# Side-chain swaps in a nanobody against UPF0102 protein NSCAC_1430

The target, UPF0102 protein NSCAC_1430 from Candidatus Nitrosacidococcus tergens (possibly a single domain of it): MNKNMNKGIQAEQLACDYLLAYGLSLIQRNYRCPYGEIDLIMEDRDSLIFIEVRYRTHNSFGSALESITTIKQHKIITTAQHYLHKMERIDKPCRFDAIGITPKQGGNSRIIWLVNAFQLN

The starting binder, a 121-residue nanobody: EVQLVESGGGLVQAGGFLRLSCELRGSTISNYLMAWFRQAPGKEREFVAGMLYIPYYAEFVKGRFTISRDNAKSTVYLQMSSLKPEDTAIYFCARSNQFGAWRRVGSYDYWGRGTQVTVSS

Structure prediction before any mutation:
């Protein structure tokens, strides 16, 4: 496993732990289908939340979250459609969030949680 | 000013087919969830099929109906085959920019007036 993959796994775990501490429930990690993949699927009361986790070695606020391109958004949305069909959860309200993680000196990471990072239109 | 106009309904024998069309006027269907609902006499409006990037169907009509869209013509279609008397209803087209909760009538912002489909034995 290369360094970038190991950092990605650590970033996903940090994001998951952060969101659990804020009261979300974990449903699934690393959901994959032919259209793409989703890093975390969580639930907040009645809503499903599809979460993209981004790890950056250097960060301004916009940098960690500006990398979700239109192409990537389309893949995430289409994968979420696949998930809703397969798990028969099409009646649930949904949203798309992002978590940006930047390492800091001293071993702590900076975490930025963007609710509704993108929407249809 | 946004108007959805359904057409293509009519009277058909059981086992027959129809193609419904829904044209959006005054806006675009690109990147919007488009759906068909139906309402039989004395019943509540129910989800039939929807499409954002991939199609989704209610279990009771899966396999017999096909939803498709032509974004350049701002038109969505429902190709209906193997029609049954139970399919008799007013069929409505709807648009939403909300992701998820697709079978909920309240998730849709714009509705057409509907087109009658009558299937005789």
């Amino acid at each position: 496993m290369n360094k970038n993959m190991n950092k990605g796994i650590q970033a996903e775990q940090l994001a998951c732990d952060y969101l659990l501490a804020y009261g979300l429930s974990l449903i699934q990690r690393n959901y994959r289908c032919p259209y793409g993949e989703i890093d975390l699927i969580m639930e907040d009361r009645d809503s499903l939340i599809f979460i993209e986790v981004r790890y950056r070695t250097h960060n301004s606020f916009g940098s960690a979250l500006e990398s979700i391109t239109t192409i990537k958004q389309h893949k995430i949305i289409t994968t979420a459609q696949h998930y809703l069909h397969k798990m028969e959860r099409i009646d649930k309200p949904c949203r798309f969030d992002a978590i940006g993680i930047t390492p800091k000196q001293g071993g702590n990471s900076r975490i930025i949680w963007l609710v509704n990072a993108f929407q249809l239109n | 000013e946004v108007q959805l106009v359904e057409s293509g309904g009519g009277l058909v024998q059981a086992g027959g087919f129809l193609r419904l069309s829904c044209e959006l006027r005054g806006s675009t269907i690109s990147n919007y969830l488009m759906a068909w609902f139906r309402q039989a006499p004395g019943k509540e409006r129910e989800f039939v099929a929807g499409m954002l990037y991939i199609p989704y169907y209610a279990e009771f009509v899966k396999g017999r109906f096909t939803i498709s869209r032509d974004n350049a013509k701002s038109t969505v279609y429902l190709q209906m085959s193997s029609l049954k008397p139970e399919d008799t209803a007013i069929y409505f087209c709807a648009r939403s920019n909300q992701f998820g909760a697709w079978r909920r009538v309240g998730s849709y912002d714009y509705w057409g007036r509907g087109t009658q489909v009558t299937v005789s034995s």

The site on the target took in a helical face from H74 to H85, a loop from I90 to P93, strand residues such as C94 and F96, and the C-terminal L120 and N121, along with Y35 and D46. The nanobody began with CDR1 at the C-terminus, CDR2 along the helix, and CDR3 spanning helix, strands and loop. Numbering is sequential along each chain and follows no antibody scheme.

Every structure and outcome here reflects a computer model's view of the interface, and none was measured in a lab. Each mutant was compared with the template, meaning the best design up to that point.

## L33→I

With L33→I in CDR1, predicted contact with the target strengthened. The leucine had no consistent partner, whereas the isoleucine rested against the target's L120. Moving the branch closer to the backbone probably put nonpolar surface where L120 could reach it. This mutant became the template.

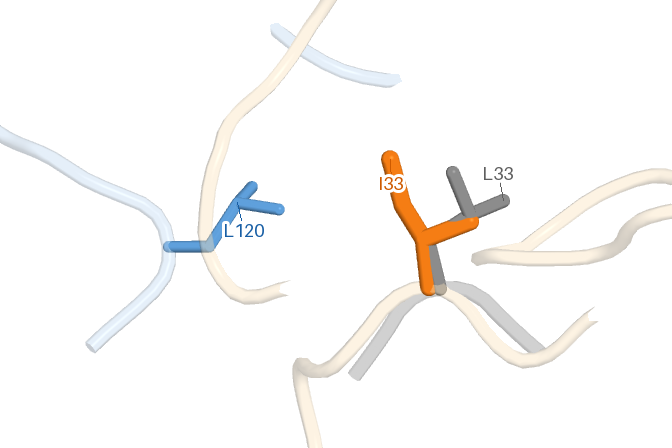
L33→I beside the target's L120, with the old side chain in gray, the new one in orange and the target in blue. Each close-up shows one of several predicted models, with close polar atoms joined by dashes; the discussion ignores those that don't recur across predictions.

## Y56→G

For this binder, Y56→G in CDR2 was predicted to hinder binding. The tyrosine had lain against the target's H85 and I90, while glycine only grazed H85. Over in CDR3, R103 also lost its salt bridge and backbone hydrogen bond to the target's D91, so the ring may have helped seat the neighboring loop. The template kept Y56.

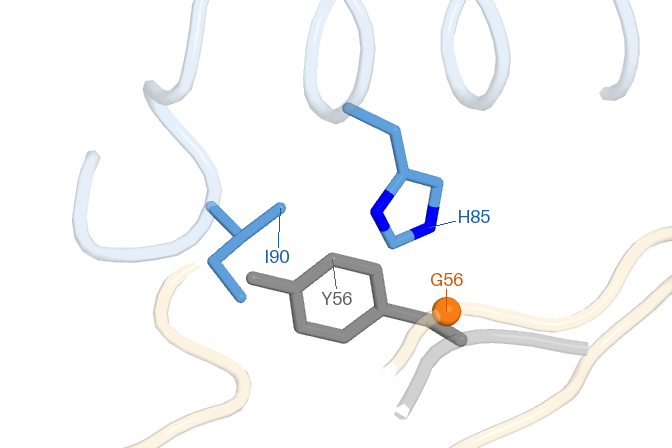
Y56→G with the target's H85 and I90.

## I54→L

I54→L in CDR2 was a computed gain for binding. In the template, isoleucine touched the target's Y35 and Q81 and hydrogen-bonded to Q81 through its backbone. Leucine preserved all of this and also reached T78 and H82. Branching farther out apparently let the same volume cover more of the helix. The swap was carried forward.

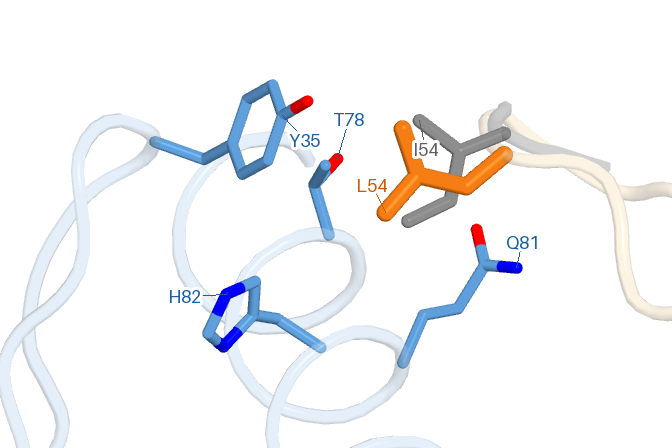
I54→L among the target's Y35, T78, Q81 and H82.

## Y56→N

The predicted effect of Y56→N was weaker binding. Asparagine still met the target's I90 but gave up H85, and the salt bridge from the binder's R103 to the target's D91 disappeared again. A short amide seemed unable to span the surface covered by the ring, and the tyrosine stayed.

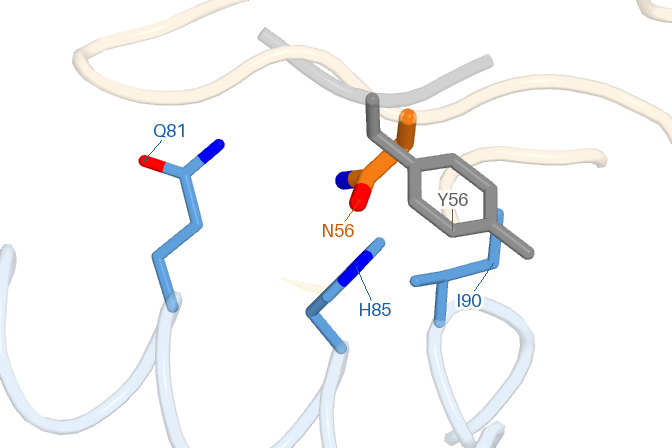
Y56→N near the target's Q81, H85 and I90.

## G100→E

With G100→E in CDR3, predicted affinity fell sharply. Glycine had sat just within reach of the target's I90, K92 and C94. Glutamate pressed against K92 and P93, but main-chain hydrogen bonds were lost, from the binder's A101 to the target's K92 and from W102 to the target's I90. The added side chain probably kept the backbones from lying together, a cost that meeting a lysine did not repay. Glycine was retained.

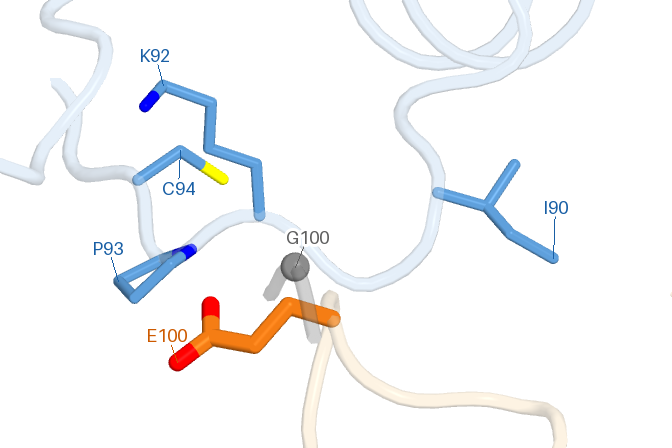
G100→E against the target's I90, K92, P93 and C94.

## P55→L

When P55→L was made in CDR2, the modelled interaction grew stronger. Neither residue made lasting contact with the target, and the differences lay elsewhere. The binder's N31 and Y56 gained hydrogen bonds to the backbone of the target's N121 and Q81, respectively, and its Y32 settled against the target's L120. Removing proline's backbone constraint may have let the loops adjust, though the contacts did not establish a mechanism. The template now carried I33, L54 and L55.

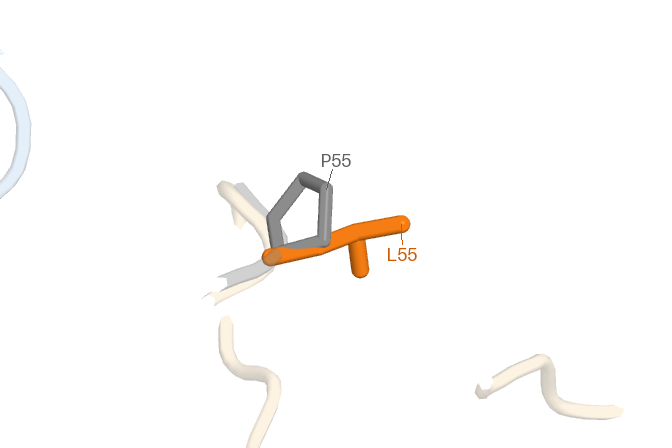
P55→L, with no target residue near enough to be drawn.

## R103→K

R103→K in CDR3 was binding-neutral in the prediction. Lysine kept the contacts with the target's I90 and D91, including the backbone hydrogen bond to D91, but not the salt bridge. The binder's R104 picked up a salt bridge and a backbone hydrogen bond to D91, while A101 lost its main-chain bond to the target's I90. The neighboring arginine seemed to compensate. The template was left as it was.

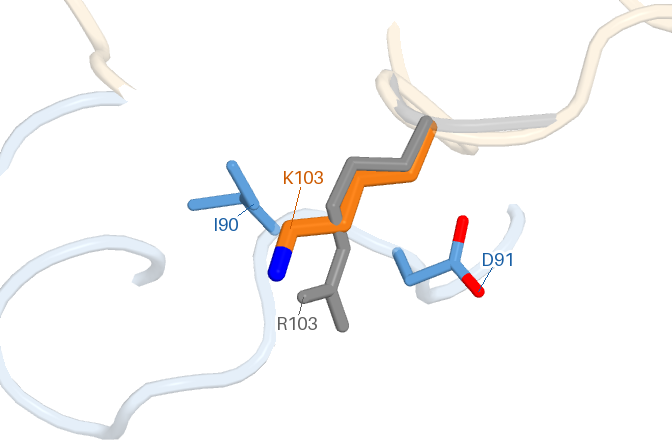
R103→K alongside the target's I90 and D91.

## Y53→F

Y53→F in CDR2 came out as neither a predicted gain nor a loss. Phenylalanine lay on the target's H74, I77 and T78 as tyrosine had, with the same backbone hydrogen bond to Q81, and the binder's L52 added contact with I77. The hydroxyl therefore appeared dispensable. With nothing gained overall, Y53 remained.

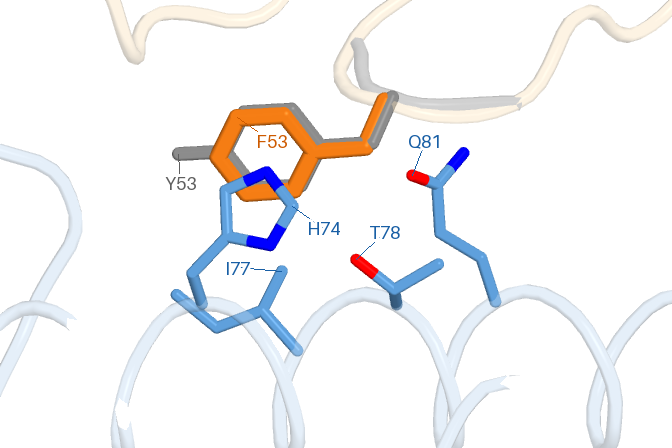
Y53→F with the target's H74, I77, T78 and Q81.

## L52→T

The computed effect of L52→T in CDR2 was much weaker binding. Leucine had bridged the target's Q81 and L120, joining the helix to the C-terminus. The mutant could not be placed reliably on the target, so its contacts could not be read. Threonine is shorter and more polar, and plausibly left that gap unfilled. The swap was dropped.

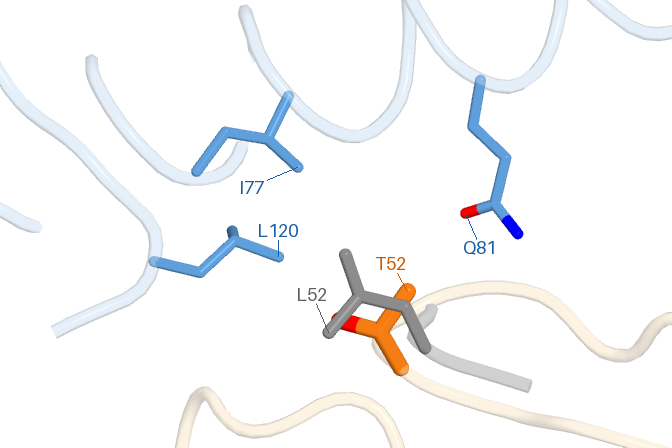
L52→T near the target's I77, Q81 and L120.

## F99→E

With F99→E in CDR3, computed affinity dropped steeply. The phenylalanine had nestled among the target's I77, A80, Q81, L84, C94, F96 and L120, a largely hydrophobic pocket between helix and strands. No trustworthy binding mode emerged for the glutamate mutant. Burying a carboxylate there would mean stripping its water without offering a countercharge, which likely explained the loss. F99 stayed.

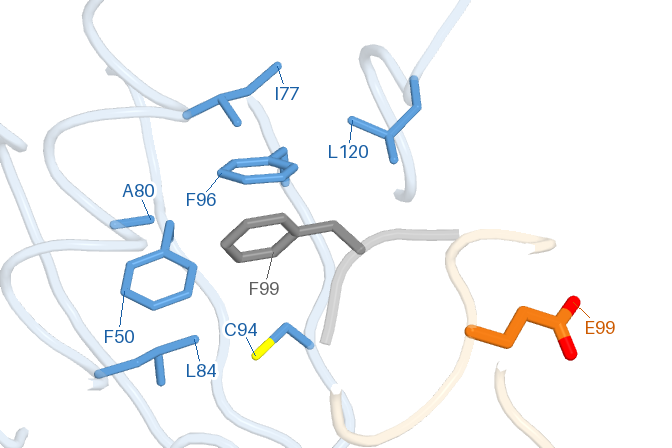
F99→E, with the mutant superposed on the template's pose, amid the target's F50, I77, A80, L84, C94, F96 and L120.

## Y53→L

Once Y53→L was introduced, predicted contact with the target weakened greatly. Leucine held the target's T78 and the backbone bond to Q81, but traded H74 and I77 for Y35. Its neighbors shifted too: L52 left the target's L120, and L54 lost Y35 and T78 while gaining H85.

New contacts appeared from the binder's N31 to the target's H74 and from N97 to the main chain of the target's L120, without making up the difference. Since phenylalanine had been tolerated, the flat ring seemed to matter beyond hydrophobicity alone. The mutant was set aside.

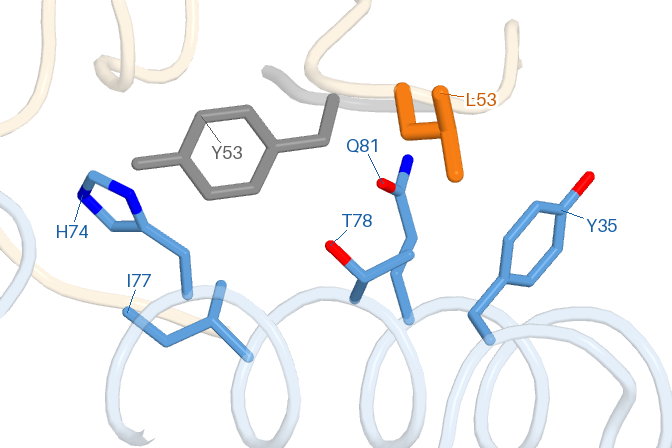
Y53→L with the target's Y35, H74, I77, T78 and Q81.

## Y56→S

For this binder, Y56→S was predicted to hinder binding severely. By now the template's tyrosine touched the target's Q81, H85 and I90 and hydrogen-bonded to the Q81 backbone. Serine merely brushed I90. The binder also lost the R103 salt bridge to D91, the N31 bond to the N121 backbone and the Y32 contact with L120.

Serine's hydroxyl presumably sat too close to its own backbone to stand in for tyrosine's. Glycine and asparagine had been tried on earlier templates, so the larger loss need not mean serine was the poorest fit. Y56 was kept.

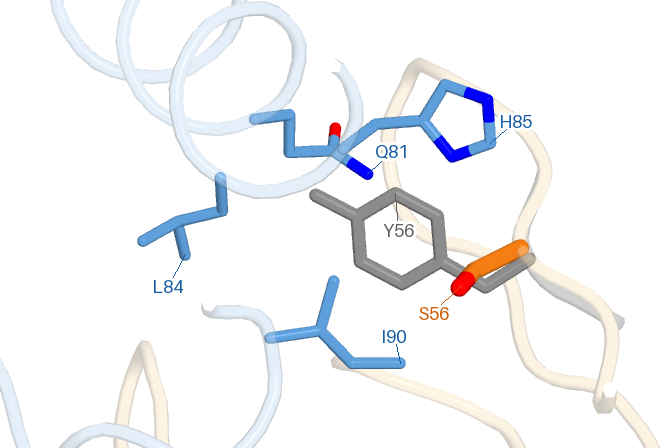
Y56→S near the target's Q81, L84, H85 and I90.

## R104→Y

R104→Y in CDR3 was binding-neutral as modelled. Arginine had formed a salt bridge with the target's D46, hydrogen-bonded to the D91 backbone and leaned on P93, whereas tyrosine found no stable partner. The binder's Y32 also lost the target's L120, and R103 its backbone bond to D91. The contacts did not explain why this cost so little, though solvent-exposed salt bridges often contribute little net energy. The template retained R104.

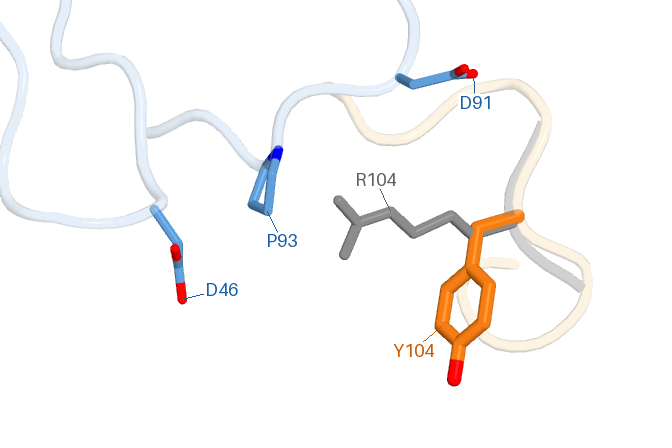
R104→Y with the target's D46, D91 and P93.

## Y53→V

Y53→V was predicted to make binding far weaker. Valine kept the target's T78 and the backbone bond to Q81 but fell short of H74 and I77. As in the Y53→L mutant, the binder's L52 lost the target's L120, and L54 lost T78. The repeated pattern suggested that the ring both covered the helix and positioned its CDR2 neighbors. The swap was not adopted.

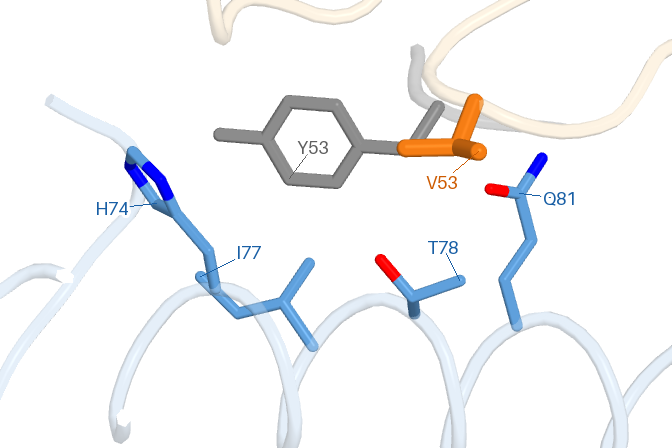
Y53→V beside the target's H74, I77, T78 and Q81.

## Q98→V

With Q98→V in CDR3, predicted affinity stayed about where it was. Both side chains only skimmed the target's L120, so a more hydrophobic one probably had little to bury. In CDR1, S30 and N31 gained backbone hydrogen bonds to the target's N121, while N31 lost its side-chain bond to that residue and Y32 left L120. Q98 remained in the template.

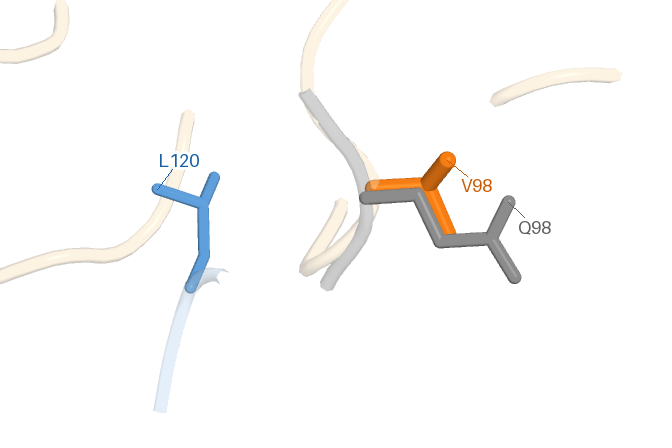
Q98→V near the target's L120.

## L52→D

When L52→D was applied, modelled contact with the target weakened drastically. In place of the leucine bridging the target's Q81 and L120, aspartate brought a charge, and the mutant had no dependable docked position. Together with the threonine result, this suggested a need for a nonpolar side chain of sufficient reach, although size and polarity were not tested separately. Leucine stayed.

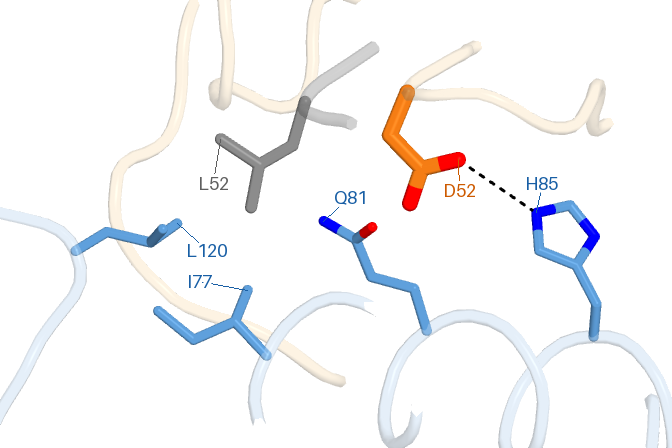
L52→D with the target's I77, Q81, H85 and L120.

## W102→T

W102→T in CDR3 was predicted to hinder binding badly. Tryptophan had covered the target's Q81 and I90 and paired its main chain with that of I90. Threonine made no persistent contact, even through its backbone. The binder's Y56 lost the target's I90, N31 its bond to the N121 backbone, and Y32 its contact with L120. R104 gained contact and a salt bridge with the target's D91, which did not rescue the mutant. The indole probably braced CDR3 and its neighbors against the target, and it was retained.

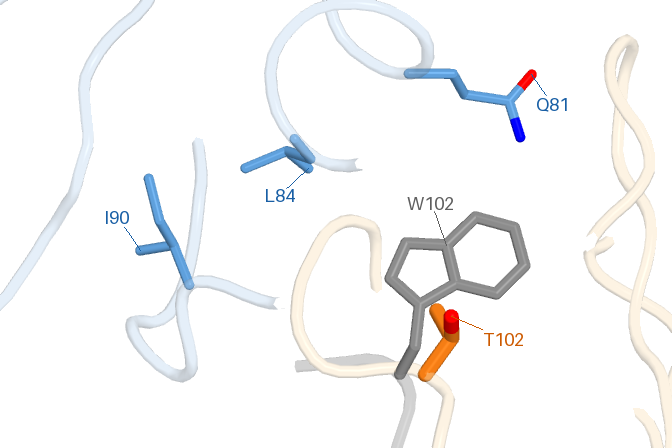
W102→T near the target's Q81, L84 and I90.

## The final design

The best design overall carried L33→I + I54→L + P55→L. Its predicted binding was far better than that of the starting nanobody, and its interface was modelled with confidence.

Its sequence: EVQLVESGGGLVQAGGFLRLSCELRGSTISNYIMAWFRQAPGKEREFVAGMLYLLYYAEFVKGRFTISRDNAKSTVYLQMSSLKPEDTAIYFCARSNQFGAWRRVGSYDYWGRGTQVTVSS

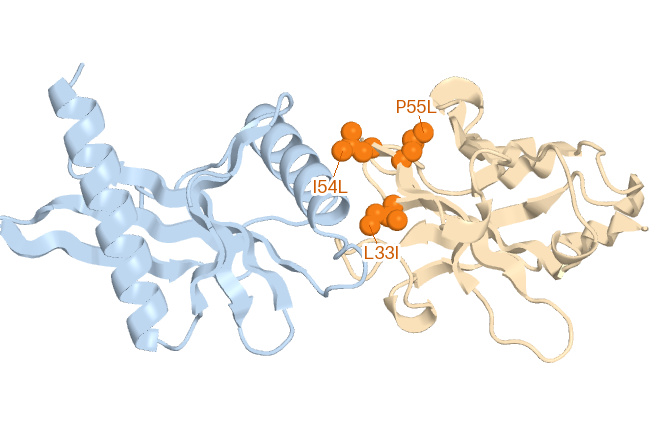
The final complex, with the target in pale blue, the binder in pale orange and the side chains that differ from the start as orange spheres.

## What this target wants from a binder

The predictions favored a hydrophobic and aromatic core. The binder's F99 filled the pocket between the target's helix and strands, and L52 bridged Q81 and L120. Position 53 wanted a ring, tyrosine or phenylalanine, over the target's H74, I77 and T78. Y56 and W102 supplied large aromatic surfaces across the target's Q81 and I90, with glycine at 100 apparently leaving room for CDR3 to pair its backbone with the target's loop.

Around that core, the models preferred isoleucine at 33 against the target's L120, leucine at 54 along the helix, and leucine over proline at 55, which made no direct contact. Binder positions 98, 103 and 104 each tolerated the swap tried, and neither arginine's salt bridge appeared essential alone.

The predictions argued against acidic residues at 52, 99 or 100, threonine at 52, aliphatic replacements at 53, and small side chains at 56 or 102.